The starting design was a helical minibinder of 68 residues, set against the strands and loops of a cupin domain-containing protein from Comamonadaceae. All structures and binding effects described here were predicted, and none was measured.

Target sequence: METLPTFDEFRTQALARGADEVLERVWAPGTVLELHTHPFDADALVVQGEMWLGEDGRERRLLAGDTFQLPAGKPHTERYGAEGATYWVARRNV

Starting design: SFNPKYAPFIRFVYEALKKANPDLSMDALIKEFRERLAKMGGLTEKRKREMTNAFFDYVEEEKAKEAQ

Helix 3 supplied most of the interface. Its F56 lay against the target loop from H36 to F40, while its D57, E60 and E61 formed salt bridges with target R25. From helix 2, M26 and D27 met the same loop. Each mutant was compared with the parent sequence, the best design up to that point.

The first mutant swapped F to D at position 56, and predicted affinity fell sharply. The ring had rested against target H36, H38, P39 and F40, and without it the model could not place the binder reliably. A short, charged side chain was probably a poor match for this cluster of rings.

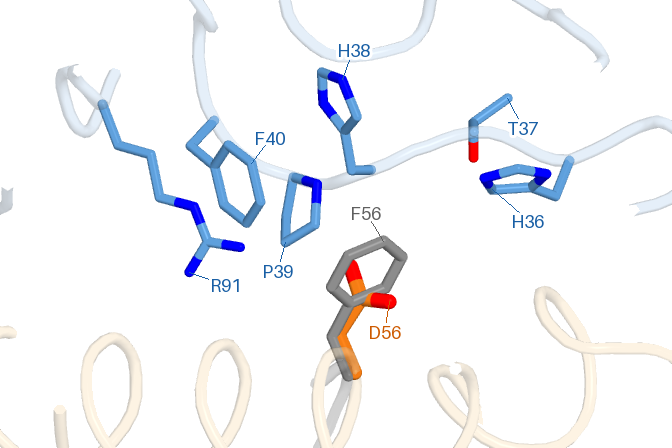
F to D at position 56, overlaid on the parent's pose, with the old side chain gray, the new one orange, and target H36, H38, P39 and F40 blue. Here and below, any dashes link polar atoms that lie close in one sampled model; the text counts only contacts that most of the models share.

Swapping D to A at position 27 lowered predicted affinity. The aspartate had touched target H36 and hydrogen-bonded to T37, including its backbone. No dependable pose emerged with alanine, whose methyl group cannot make such bonds.

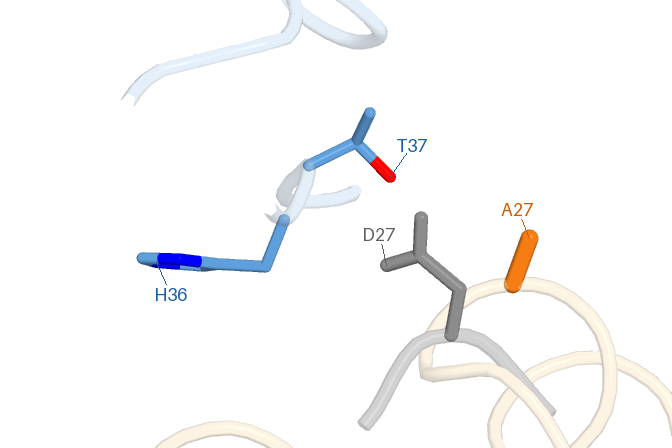
D to A at position 27, beside target H36 and T37.

With E to D at position 60, the design was much less likely to bind, by the model. Glutamate had lain along target W27 and L33 while pairing with R25, and the mutant's placement was uncertain. Since the charge was unchanged, the shorter reach was the likely problem.

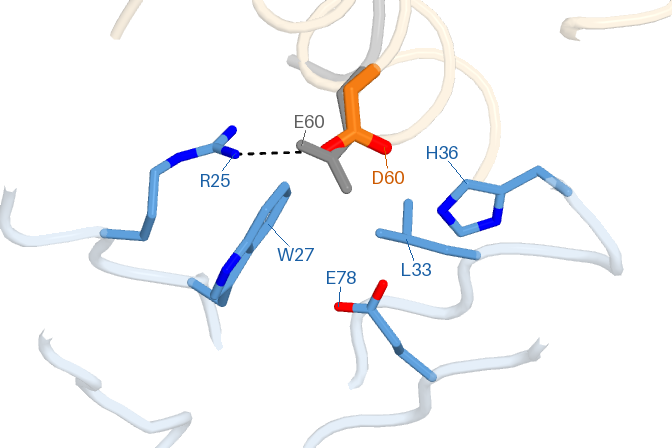
E to D at position 60, with target R25, W27 and L33.

The next mutant combined R to N at position 49, E to D at position 60 and Q to N at position 68. Predicted affinity fell. Shortening all three put contacts with target N93, R25 and T31, respectively, at risk, but no reliable pose showed which survived.

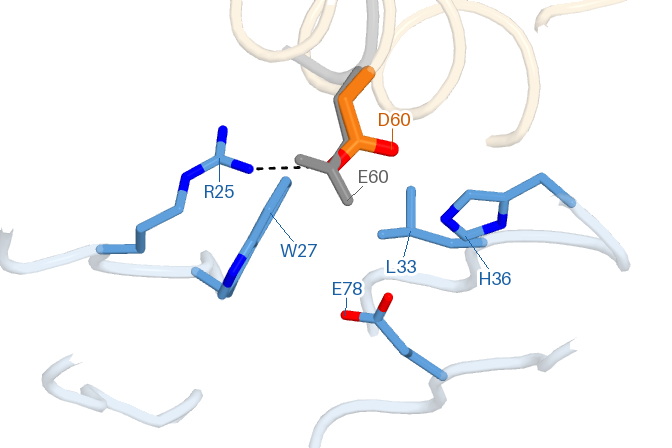
E to D at position 60 in the triple mutant, near target R25, W27 and L33.

Together, S to D at position 1, D to Y at position 27 and E to I at position 60 reduced predicted affinity. Isoleucine fitted against target W27, L33 and H36, and binder T52 gained contact with target P39, but the salt bridge from position 60 was gone. Tyrosine only grazed target T37, and position 1 lost a faint contact with target R25. Nonpolar packing apparently did not repay the missing polar bonds.

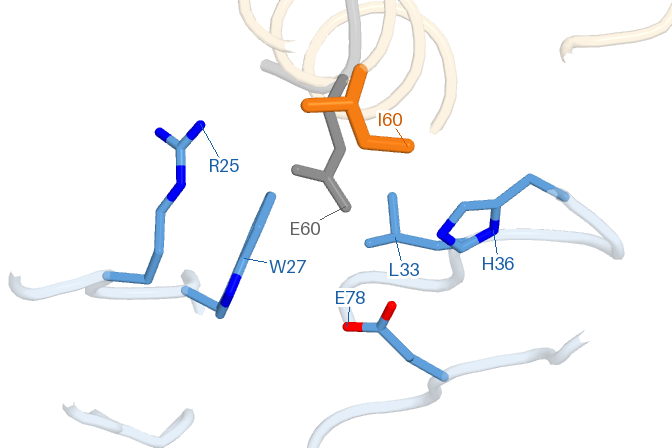
E to I at position 60, among target R25, W27, L33 and H36.

For S to D at position 1, F to H at position 56 and Q to L at position 68, predicted affinity dropped steeply. The model found no convincing arrangement. Histidine offered the target loop a smaller, more polar ring, and leucine lacked the amide suited to bonding with target T31, though neither effect was isolated.

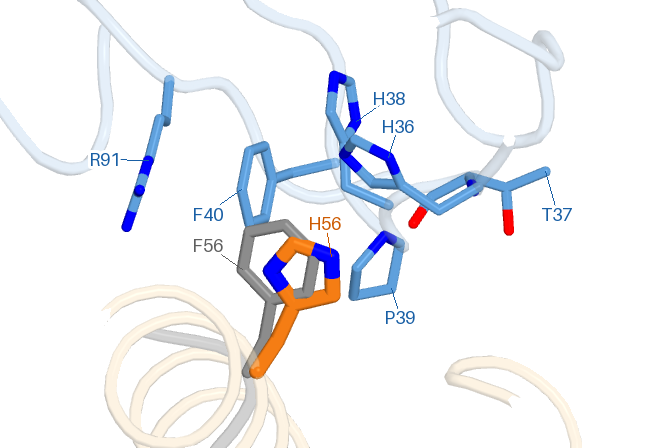
F to H at position 56, overlaid on the parent's pose, with target H36, H38, P39 and F40.

Swapping K to F at position 63 raised predicted affinity. Lysine had made no lasting target contact, whereas phenylalanine brushed target L33 and E34, and binder E60 gained a hydrogen bond to target H36. The ring may have added a little hydrophobic cover at the interface's edge. This mutant became the parent sequence.

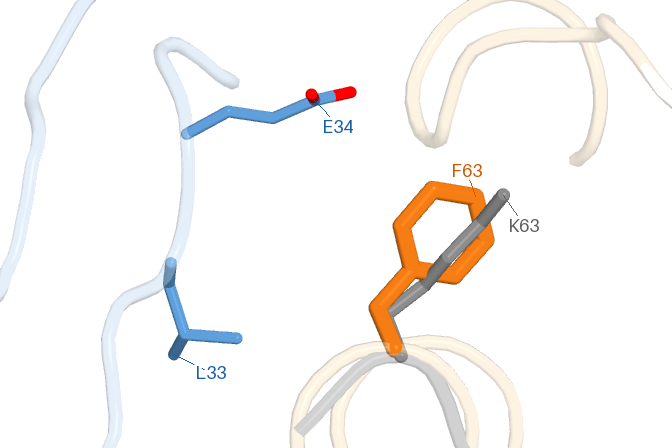
K to F at position 63, beside target L33 and E34.

A mutant carrying R to Q at position 49, D to N at position 57 and E to Y at position 60 was far less likely to bind, by the model. It had no trustworthy pose. Binder R49 had leaned on target N93, but the larger cost plausibly came from removing two acids that paired with target R25, one of them also with target R91.

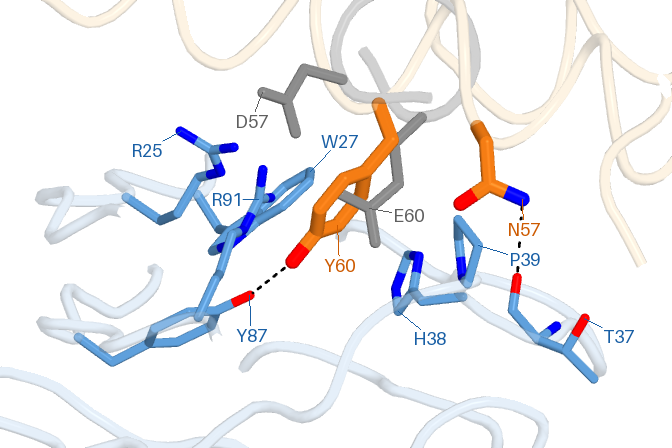
E to Y at position 60 and D to N at position 57, with target R25, W27 and R91.

After a swap of F to W at position 63, predicted affinity fell a long way. Tryptophan made fuller contact with target E34 but no longer brushed L33. The contacts did not explain so large a drop, although the bigger ring may have been awkward to accommodate.

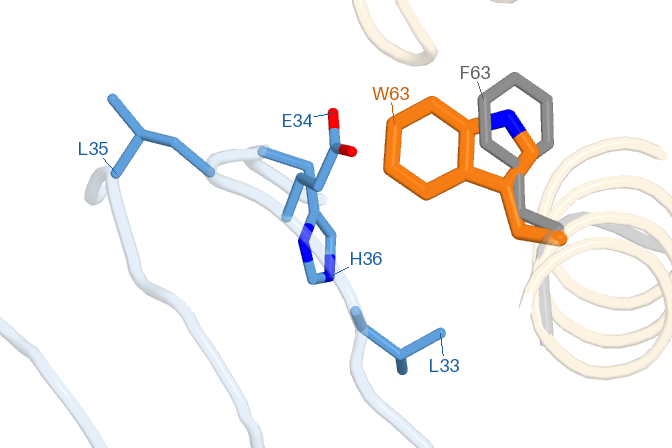
F to W at position 63, along target L33 to H36.

Combining S to A at position 25, N to L at position 53 and E to S at position 61 lowered predicted affinity. Leucine lay against target P39 and F40 but gave up the hydrogen bond to N93, and position 25 no longer grazed target E34. Binder positions 57 and 61 both lost their salt bridges to target R25, and binder E60 and Q68 lost hydrogen bonds. These polar losses probably outweighed the new packing, which included binder Q68 against target A28.

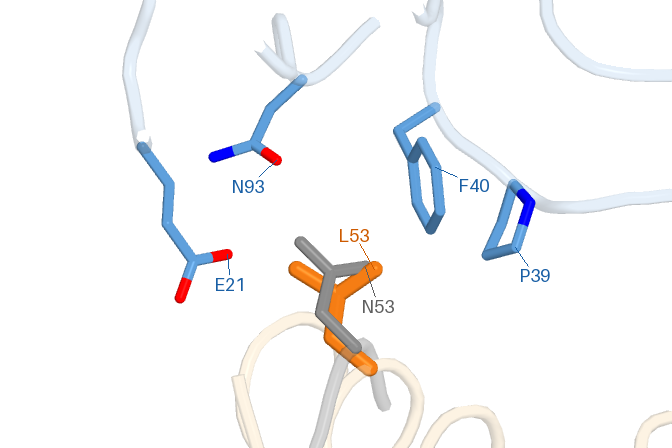
N to L at position 53, with target P39, F40 and N93.

With A to S at position 67, predicted affinity rose. Near the end of helix 3, alanine had scarcely reached target V32, while serine sat against it and hydrogen-bonded to its backbone. The small hydroxyl seemed to fasten the helix to that strand, even though binder E60 lost its bond to target H36. The swap joined F63 in the parent sequence.

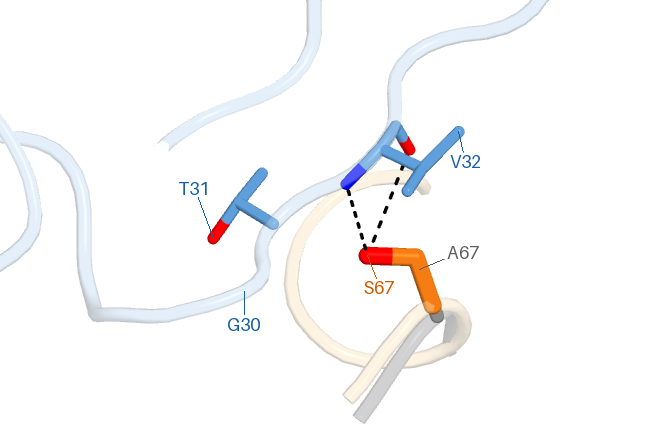
A to S at position 67, next to target G30, T31 and V32.

Swapping F to Y at position 56 left predicted affinity about level. Tyrosine preserved the packing against target H36, H38, P39 and F40 and added a hydrogen bond to H36, suggesting that the shared ring was what mattered. The parent sequence kept phenylalanine.

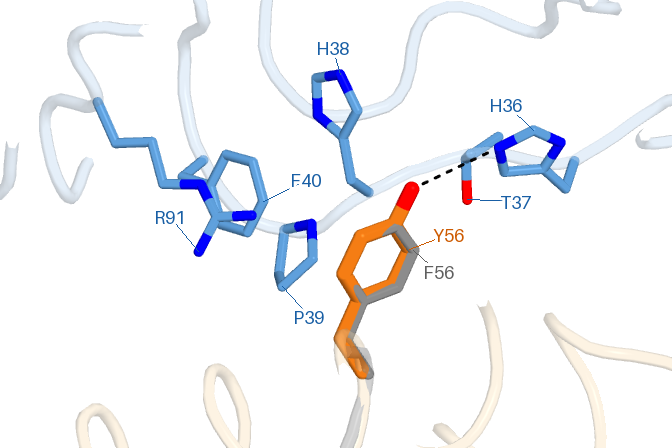
F to Y at position 56, with target H36, H38, P39 and F40.

The swaps M to E at position 26, R to F at position 49 and F to D at position 63 made binding less likely, by the model. In the parent sequence, M26 lay against target L33, E34 and H36, and F63 now rested on target E34. Glutamate retained only target H36, and aspartate just skimmed target L33, perhaps because acids suited neither that leucine nor its acidic neighbour. The new phenylalanine added contact with target V94, while binder E61 lost its salt bridge.

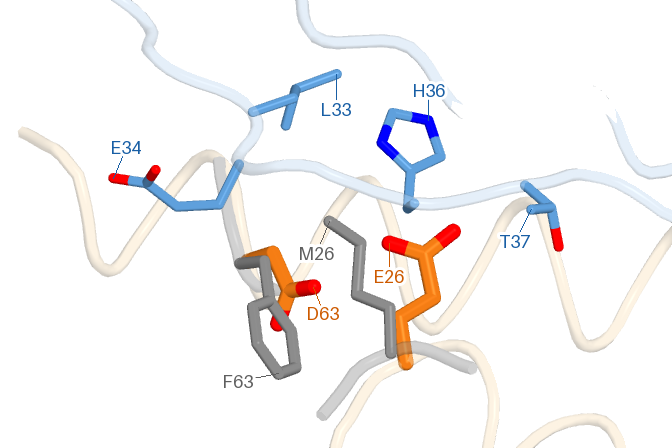
M to E at position 26 and F to D at position 63, near target L33, E34 and H36.

On swapping D to E at position 27, predicted affinity fell heavily. Glutamate kept the hydrogen bonds to target T37 but stopped packing against target H36, which gained a bond from binder E60. Such modest changes hardly accounted for the fall, though the extra methylene may have strained a close fit.

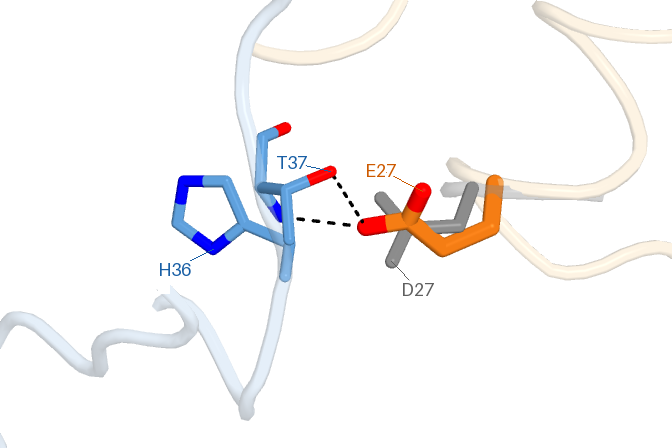
D to E at position 27, beside target H36 and T37.

The swap of E to Q at position 60 made little difference to predicted affinity and was not carried forward. Glutamine stayed against target W27 and L33 and replaced the salt bridge with hydrogen bonds to target R25 and H36, while binder F56 lost contact with target P39. Length and polarity thus appeared more important here than charge, possibly because a neutral amide also avoided repulsion from target E78.

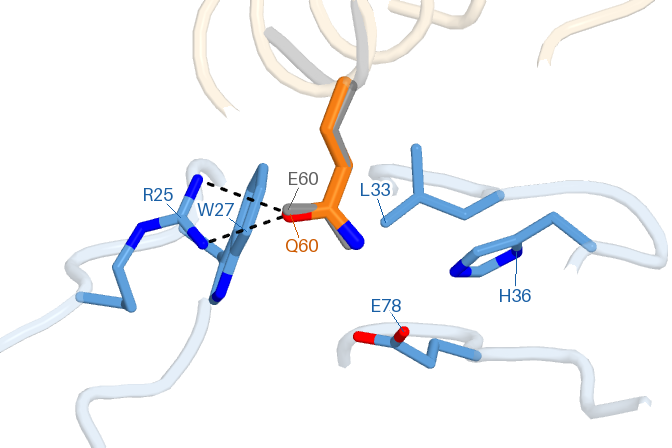
E to Q at position 60, with target R25, W27, L33, H36 and E78.

With E to R at position 50, F to R at position 63 and S to A at position 67, the design became much less likely to bind, by the model. None of the new residues held a target contact. Position 50 had made none before, so the lost contacts with target E34 and V32 were the likelier cause. Helix 2 also shed packing against target L33 and H36.

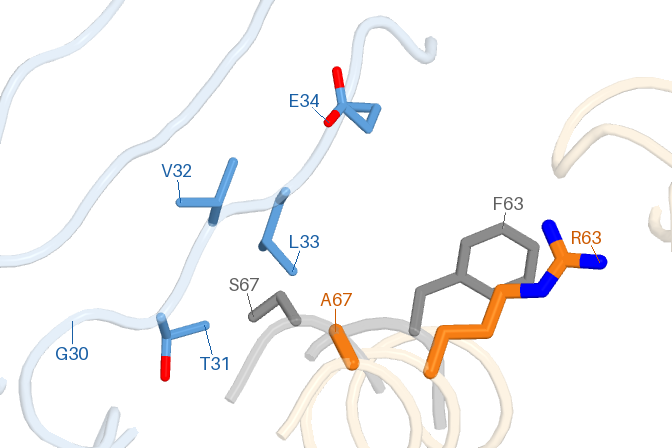
S to A at position 67 and F to R at position 63, along target G30 to E34.

Swapping Y to D at position 6, S to T at position 25 and I to V at position 30 raised predicted affinity, and all three were kept. Positions 6 and 30, in helices 1 and 2, had no stable target contact before or after, and threonine grazed target E34 just as serine had. The contacts offered no explanation, though an effect on the binder's own fold was possible.

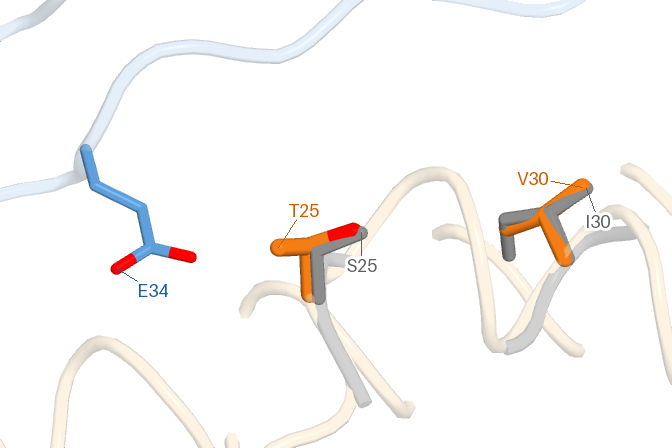
S to T at position 25 and I to V at position 30, with target E34.

That mutant was the best overall, with a confidently modelled interface and a predicted affinity far above the starting design's. It carried D6, T25, V30, F63 and S67.

Final design: SFNPKDAPFIRFVYEALKKANPDLTMDALVKEFRERLAKMGGLTEKRKREMTNAFFDYVEEEFAKESQ

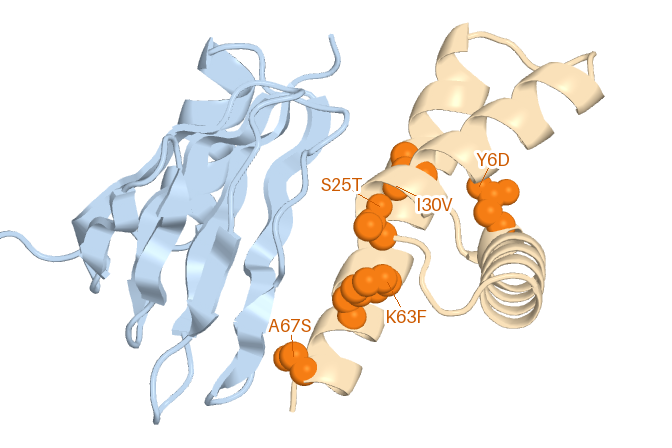
The final complex, with the target pale blue, the binder pale orange and the side chains changed from the start as orange spheres.

Overall, the predictions favored phenylalanine or tyrosine at binder position 56 against the target's H36 to F40 loop, aspartate at 27 for target T37, and glutamate or glutamine at 60 to reach target R25. They also favored phenylalanine at binder position 63 beside target L33 and E34, and serine at 67 for the backbone of target V32. Combined swaps gave less direct support for keeping binder M26, N53 and the acids D57 and E61. The changes to avoid, by the model, were aspartate at 56, a shorter acid at 60, alanine or a longer acid at 27, tryptophan or a charged residue at 63, and trading established polar bonds for extra hydrophobic contact.